# Side-chain substitutions in a minibinder against a transposase IS30-like HTH domain

The target was a transposase IS30-like HTH domain-containing protein from a marine sediment metagenome.

Target sequence: MCHKEKNFLEMKVIIKSEIDEENVNEYINRYLKSRYLKKEDLKRREHTKQKEDLIQQLKKRSNLSKRKIAILIGVNRETVRKASKEPSP

Starting binder sequence: PSDKEIIRLLKKLINMLNDHMDDFEEGEPDEEEFKELIKIFFKRSKIFINLIKMMKDKKLKKKYMMELLKITIRFLNIVKKFMSQ

Structure prediction before any mutation:
């Protein structure tokens, strides 16, 4: 195996997060659909845990900034910063 | 890998680095957020340099070295400002 080809693939993996700008909306839609929720439902107090979990999943699995996560979910940046570091399974 | 594929990755790195620096500058960052920005910058800059080394077109290599320089200068200005507080 060529050294350059192996190194390139390793760098590509590091750059590509599981979730990125290209697939994040699809991820959010899939997350919500599997829980029988719509995006506007995340504003309800009864769904606070799902909102926090979604934020934590994006923080852990993506290369997105807190600012971009806040815009995508419709919360302020401080809510994203304060979300628990350990997402639910 | 072609120069075209390398450029796609370099553009992703540029967007990500600028986004994190935008986020840092808009907020009221604490020391933990500053340490995270430093980690992000150094990790991604190392990859940026390695990708540039793989490019074949000399004009494109120069172009993206200049882009890395701009990002580095921006990062150093952020460090200077934060450390002066």
């Amino acid at each position: 195996m060529c050294h350059k080809e192996k190194n390139f693939l390793e760098m590509k993996v590091i750059i590509k997060s599981e979730i990125d700008e290209e697939n994040v909306n699809e991820y959010i839609n899939r997350y919500l659909k599997s829980r029988y929720l719509k995006k506007e439902d995340l504003k309800r107090r009864e769904h606070t845990k799902q909102k926090e979990d979604l934020i934590q999943q994006l923080k852990k699995r993506s290369n997105l900034s807190k600012r971009k996560i806040a815009i995508l979910i419709g919360v302020n940046r401080e809510t994203v910063r304060k979300a628990s570091k350990e997402p639910s399974p | 890998p072609s120069d075209k594929e390398i450029i796609r990755l370099l553009k992703k790195l540029i967007n990500m680095l600028n986004d994190h620096m935008d986020d840092f500058e808009e907020g009221e960052p604490d020391e933990e957020e500053f340490k995270e920005l430093i980690k992000i910058f150094f990790k991604r800059s190392k990859i940026f340099i390695n990708l540039i080394k793989m490019m074949k077109d000399k004009k494109l290599k120069k172009k993206y070295m200049m882009e890395l320089l701009k990002i580095t200068i921006r990062f150093l200005n952020i460090v200077k400002k934060f450390m002066s507080q």

All structures and binding changes described here were computed by a model, and none was measured.

## Binder helix 2 and the target's basic residues

Per the model, binding after Glu33Met moved downward relative to the starting design, which remained the parent sequence. Binder Glu33, in helix 2, had formed salt bridges with target Lys66 and Arg77 and rested against Arg81. The mutant could not be placed with confidence, but an uncharged methionine was presumably a poor partner for these positive side chains.

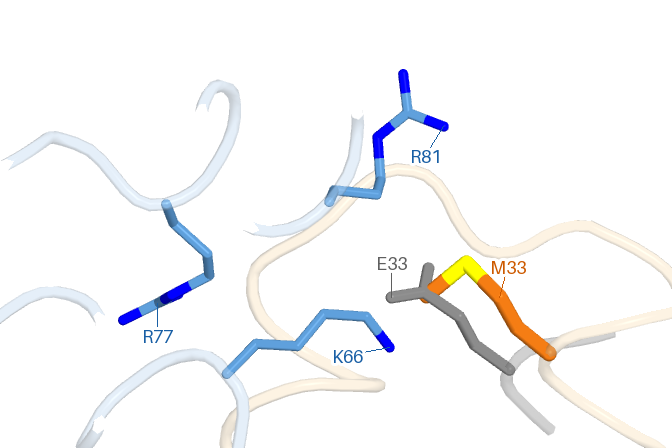
Glu33Met beside target Lys66, Arg77 and Arg81, with the old side chain gray, the new one orange and target residues blue. Throughout, dashed lines are the polar contacts of just the one model drawn; some don't hold up in repeat predictions, and the text doesn't count them.

When Pro1Lys, Asp19Glu and Glu33His were put into the binder, predicted affinity fell sharply. Pro1 had touched target Phe8, while Asp19, in helix 1, had hydrogen-bonded to target Ser65, paired with Arg67 and contacted Lys68. No reliable complex emerged. Removing the charge at position 33 or lengthening the acid at 19 could each have contributed.

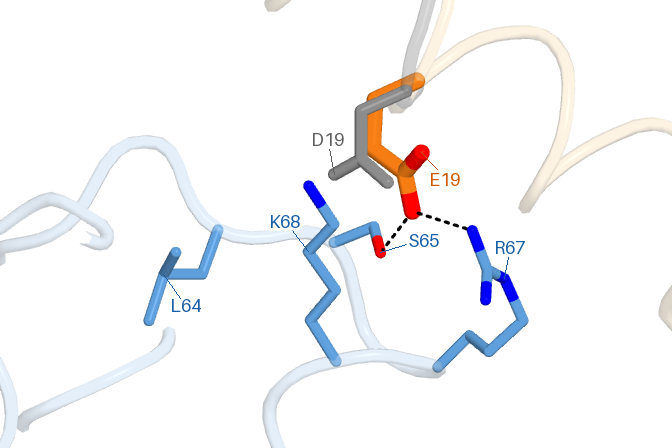
Asp19Glu with target Leu64, Ser65, Arg67 and Lys68.

## The binder's N-terminus and helix 3

As a result of Pro1Phe, predicted affinity increased, and this mutant became the parent sequence. Proline had reached only target Phe8, whereas phenylalanine also lay against Lys4 and Glu5, probably because its larger ring covered more of that helix. Elsewhere, binder Ile6 met target Phe8, and binder Asp19 and Arg44 gained salt bridges to target Lys68 and Glu18, respectively.

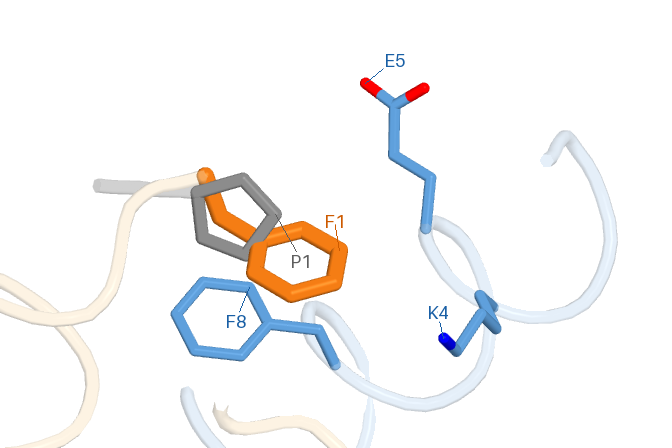
Pro1Phe with target Lys4, Glu5 and Phe8.

When Glu67Lys was introduced into the parent sequence, modelled binding held steady, and the substitution was not kept. Neither side chain at this helix 3 position made a persistent contact with the target, which likely explained why a charge reversal was tolerated.

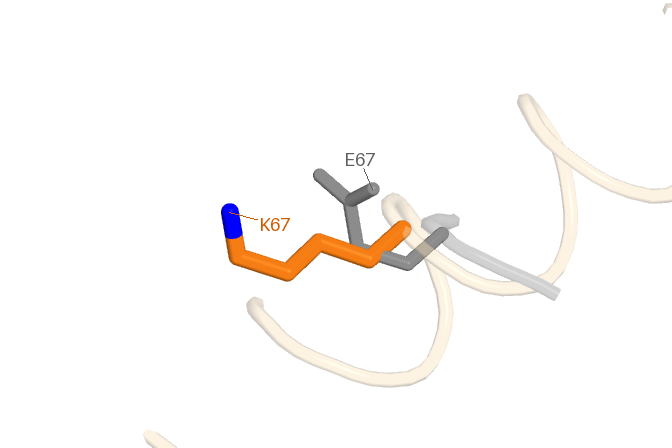
Glu67Lys, with no target residue near enough to be drawn.

## Around target Phe8 and Ile15, and the flanking charges

The mutant carrying Leu9Phe, Leu13Val and Glu33Gln underperformed the parent sequence in predicted binding. In helix 1, Leu9 had spanned target Phe8, Lys12, Ile15 and Lys16, but phenylalanine retained only Ile15. The shorter Val13 lost its own contact with Ile15, and neutral Gln33 merely grazed target Lys66 and Arg81, without salt bridges. Both poorer packing and lost charge pairing were plausible causes.

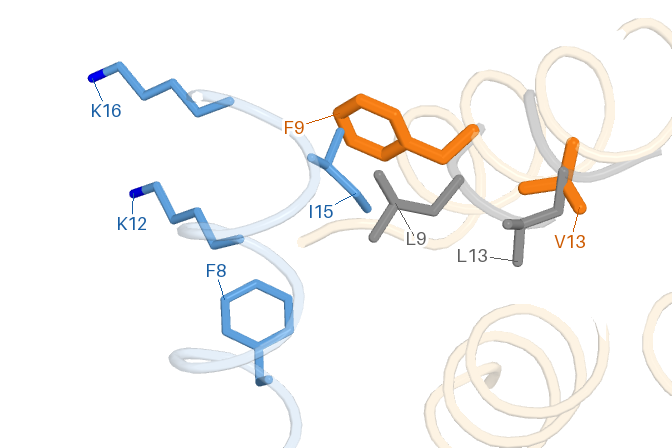
Leu9Phe and Leu13Val with target Phe8, Lys12, Ile15 and Lys16.

For Leu13Ile, the predicted binding outcome was essentially no change, and the parent sequence was retained. Isoleucine did not maintain leucine's contact with target Ile15, and binder Phe1 shifted from target Lys4 and Glu5 toward Lys12. The contact made by position 13 therefore appeared to contribute little.

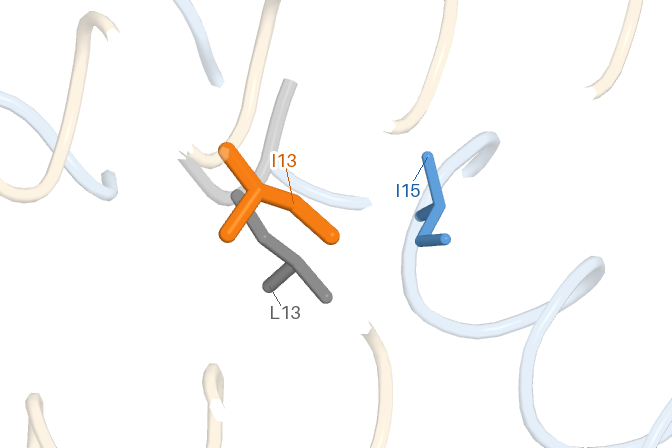
Leu13Ile with target Ile15.

Per the model, binding after Phe1Pro, Ile38Thr and Arg44Leu moved far below that of the parent sequence. Restoring proline reduced the N-terminal contact to target Phe8 alone. In helix 2, Leu44 gave up arginine's salt bridge to target Glu18 and found no replacement, while position 38 stayed clear of the target. Undoing the favorable Pro1Phe probably accounted for part of the loss.

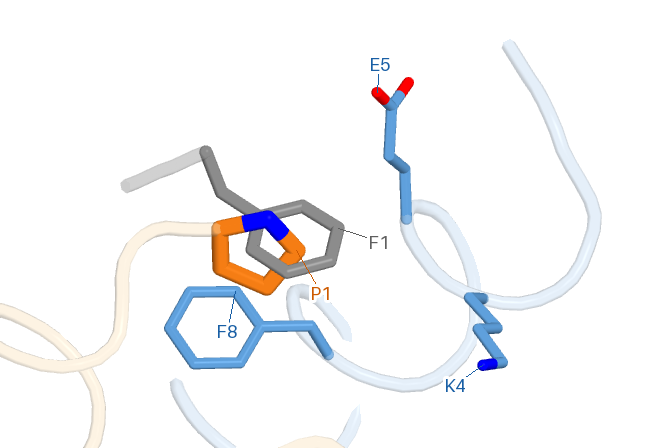
Phe1Pro with target Lys4, Glu5 and Phe8.

When Met16Ile and Glu33Asp were put into the binder, predicted affinity fell. Ile16, in helix 1, touched target Asn63 as methionine had. The shorter Asp33 paired with target Arg81 in place of Lys66 and Arg77, and salt bridges from binder Lys12 to target Glu22 and binder Arg44 to target Glu18 also disappeared. The weakened charge network may have mattered, but neither substitution could be blamed individually.

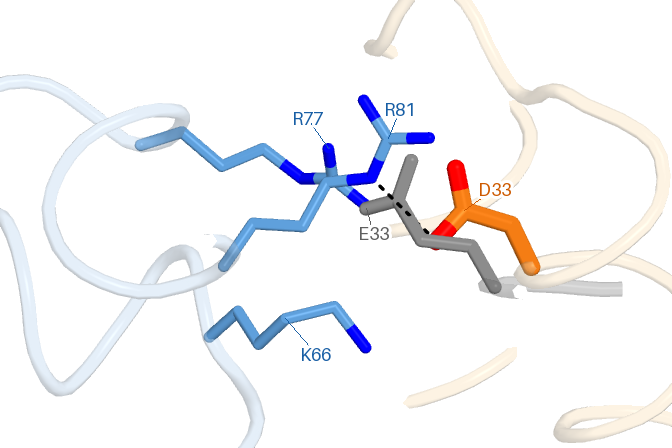
Glu33Asp with target Lys66, Arg77 and Arg81.

As a result of Glu5Asp, Leu51Phe and Met54Ser, predicted affinity held, and none was adopted. Asp5, in helix 1, lost glutamate's marginal contacts with target Phe8 and Lys12. In helix 2, Phe51 kept target Phe8 and exchanged Met11 for Lys12 and Ile15, while Ser54 kept Phe8 but released Asn7 and Met11. The larger ring may have offset the smaller serine.

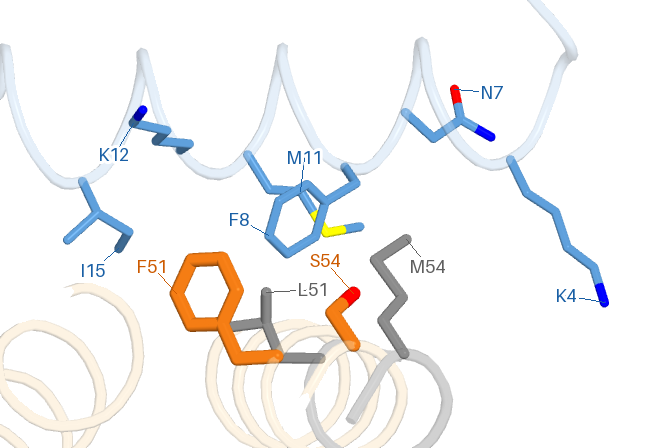
Leu51Phe and Met54Ser with target Lys4, Asn7, Phe8, Met11, Lys12 and Ile15.

When Leu13Ile, Asn18Met and Arg44Phe were introduced, modelled binding improved greatly, and all three entered the parent sequence. Phe44 traded the salt bridge to target Glu18 for packing against Ile14, Ile15 and Asn63. Ile13 touched target Ile15 as leucine had, and position 18 had no stable contact before or after. Since Leu13Ile alone had been neutral, an aromatic ring covering nonpolar surface was the likeliest explanation, although Arg44Phe was not tested separately.

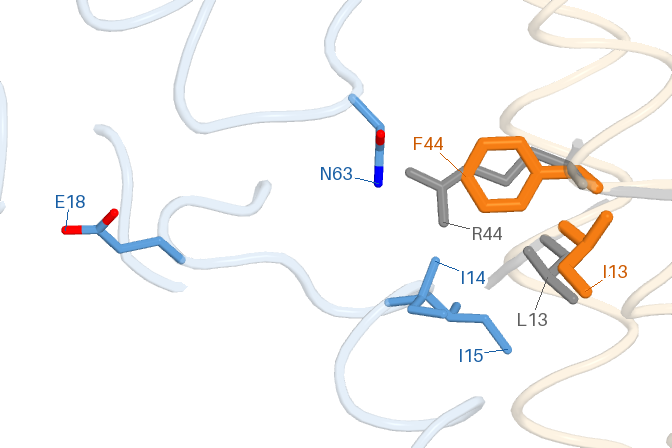
Arg44Phe and Leu13Ile with target Ile14, Ile15, Glu18 and Asn63.

## Polar contacts along the target's loops

The mutant with Lys12Glu and His20Ser substantially underperformed the parent sequence in predicted binding. In helix 1, Lys12 had lain against target Ile15 and paired with Glu22, while His20 had hydrogen-bonded to the backbone of target Asn63 and touched Ser65. The mutant's placement was uncertain. Glutamate would be expected to repel Glu22, and serine may have been too short to replace histidine.

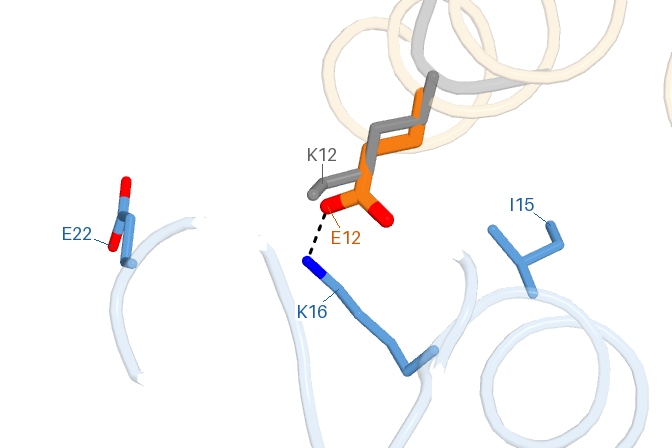
Lys12Glu with target Ile15, Lys16 and Glu22.

The predicted binding outcome for Asp19Leu, Gly27Trp and Phe44Leu was a large loss against the parent sequence, with no dependable binding arrangement. Leu19 could not reproduce aspartate's hydrogen bond to target Ser65 or its salt bridge to Arg67. Tryptophan added bulk to a loop where glycine had only brushed target Arg77, and Leu44 removed the ring lying on target Ile14, Ile15 and Asn63. Any of these could have been responsible.

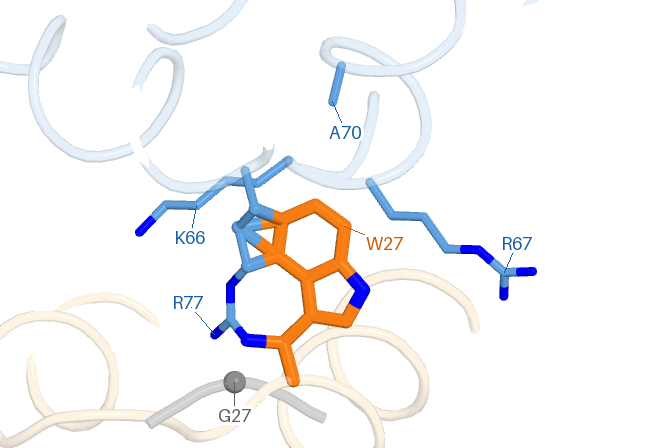
Gly27Trp with target Lys66, Arg67, Ala70 and Arg77.

## The hydrophobic patch and the charged positions on either side

Per the model, binding after Glu5Ile moved steeply downward relative to the parent sequence. Isoleucine preserved the contact with target Phe8 but lost the salt bridge to target Lys12, and binder Phe44 slipped off target Ile14 and Ile15. The earlier mutant containing Asp5 had been tolerated without that bridge, so its loss was probably not the whole explanation. An acidic or polar residue may simply have suited this lysine-flanked site better.

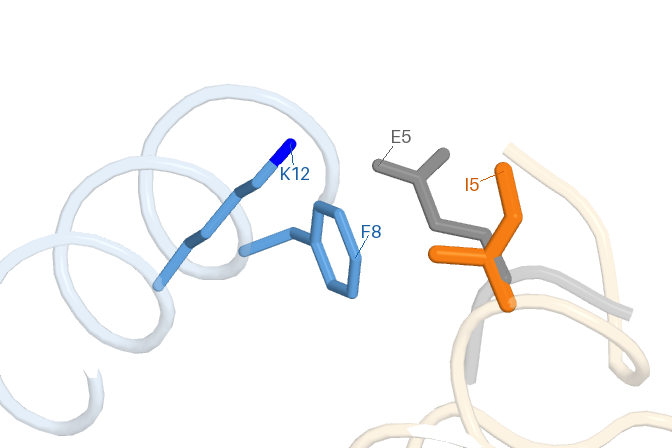
Glu5Ile with target Phe8 and Lys12.

When Glu33Asp alone was put into the binder, predicted affinity held, and glutamate was retained. Aspartate lost the salt bridge to target Arg77 but kept the one to Lys66 and formed another with Arg81. Together with the methionine result, this suggested that negative charge mattered more here than exact length, at least in this parent sequence.

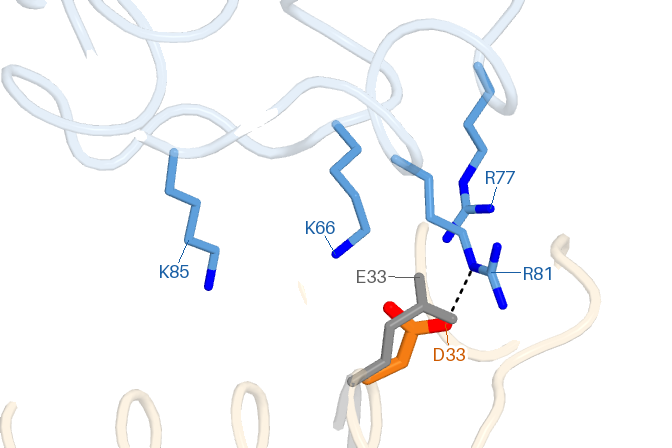
Glu33Asp with target Lys66, Arg77, Arg81 and Lys85.

As a result of Met16Ile and Ile47Leu, predicted affinity increased, and both were carried into the parent sequence. Ile16 still touched target Asn63. Leu47, in helix 2, stayed on target Met11 and Ile15 but left Ile14, as did binder Phe44, while binder Lys12 gained contact with target Lys16. These contacts did not readily explain the gain, and neither substitution was isolated.

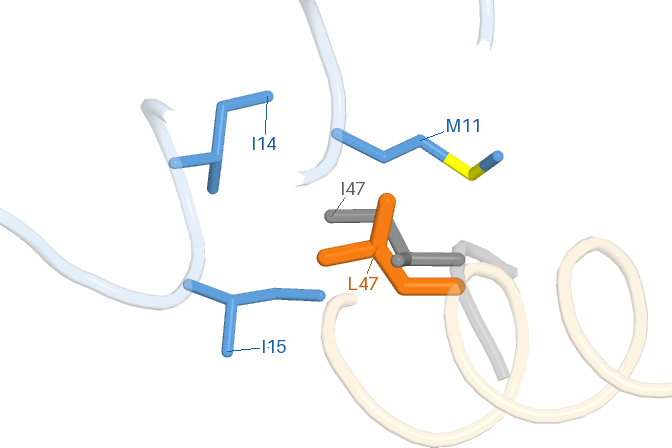
Ile47Leu with target Met11, Ile14 and Ile15.

When Ile6Phe, Asp30Asn and Leu51Ser were introduced into the parent sequence, modelled binding declined markedly. Leu51 had packed against target Phe8 and Met11, whereas the small, polar serine scarcely reached Met11. Asn30, in the loop before helix 2, lost the salt bridge to target Arg81, and position 6 remained peripheral. Binder Phe1 and Leu9 also lost contacts, suggesting that the hydrophobic patch had loosened as the charge pair was removed.

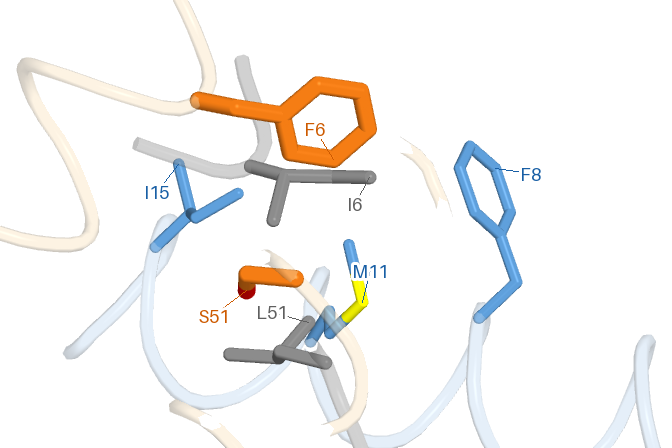
Leu51Ser and Ile6Phe with target Phe8, Met11 and Ile15.

## The binder's acidic stretch and target Arg67 and Arg81

The Asp30His mutant underperformed the parent sequence by a wide margin in predicted binding. Aspartate had formed a salt bridge with target Arg81, which the bulkier and mostly neutral histidine could not supply. No trustworthy complex was obtained, but this single substitution pointed to a need for aspartate's charge, its small size or both.

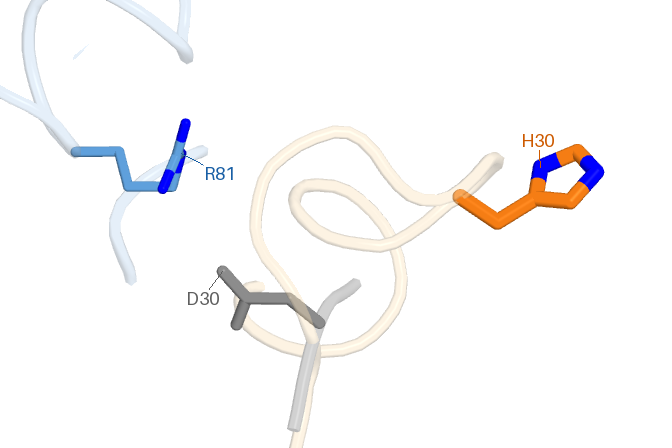
Asp30His with target Arg81, the mutant laid onto the earlier design's pose.

For Glu26Ser, the predicted binding outcome was a draw with the parent sequence, which was kept. Serine at this end of helix 1 hardly reached target Arg67, with which glutamate had paired, and binder Asp23 lost a salt bridge to target Lys66. These pairs appeared dispensable, perhaps because neighboring acids still complemented the basic surface.

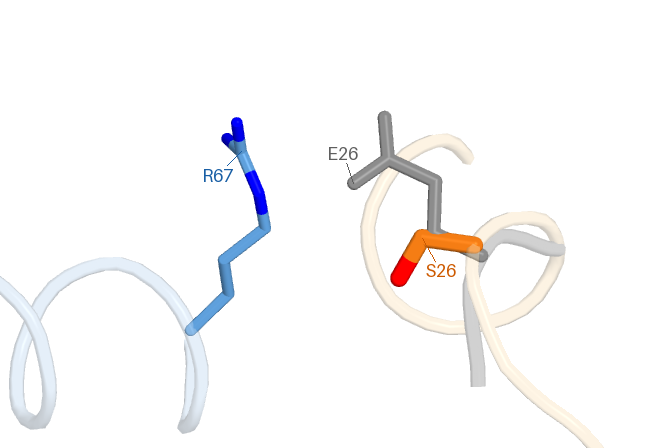
Glu26Ser with target Arg67.

Per the model, binding after Phe1Ile, Asp19Glu and Asp30Gln moved far downward, and the mutant could not be positioned reliably. The substitutions removed the ring lying on target Lys4, Glu5 and Phe8, lengthened the acid beside target Lys68, and neutralized the partner of target Arg81. The earlier single substitutions made positions 1 and 30 likely contributors, while the role of Asp19Glu remained unresolved.

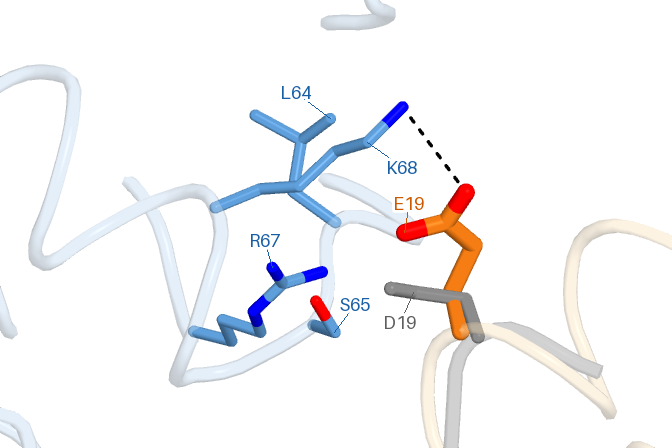
Asp19Glu with target Leu64, Ser65, Arg67 and Lys68.

## The interface as a whole

The best design carried Pro1Phe, Leu13Ile, Met16Ile, Asn18Met, Arg44Phe and Ile47Leu. It had a confidently modelled interface and was predicted to bind far better than the starting design.

Final binder sequence: FSDKEIIRLLKKIINILMDHMDDFEEGEPDEEEFKELIKIFFKFSKLFINLIKMMKDKKLKKKYMMELLKITIRFLNIVKKFMSQ

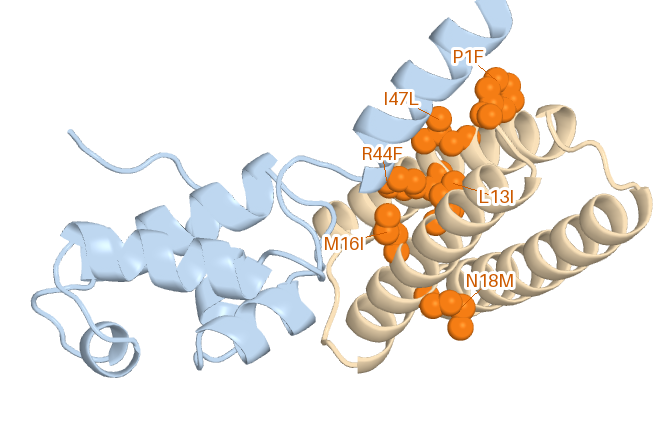
The final complex, with the target pale blue, the binder pale orange and side chains differing from the start as orange spheres.

The predictions favored nonpolar coverage of the target helix bearing Phe8, Met11 and Ile15, supplied by binder Leu9, Ile13, Leu47, Leu51 and Met54. Phenylalanine at binder position 1 had direct support. Phenylalanine at 44 accompanied a large predicted gain, although it ultimately contacted only target Asn63. Mutants with leucine at 44 or serine at 51 fared poorly, always alongside other substitutions.

Opposite target Lys66, Arg77 and Arg81, the predictions favored acids: aspartate at binder position 30 and either glutamate or aspartate at 33. Binder Asp23 also paired with this surface but was never varied, whereas Glu26 was replaceable. Combined substitutions gave weaker support for keeping binder Lys12 near target Asp20 and Glu22, and binder Asp19 and His20 along the target's Asn63 to Lys68 segment. The changes to avoid, by these predictions, were removing the negative charge at binder position 30 or 33, replacing Glu5 with isoleucine, and giving up the aromatic rings at 1 and 44.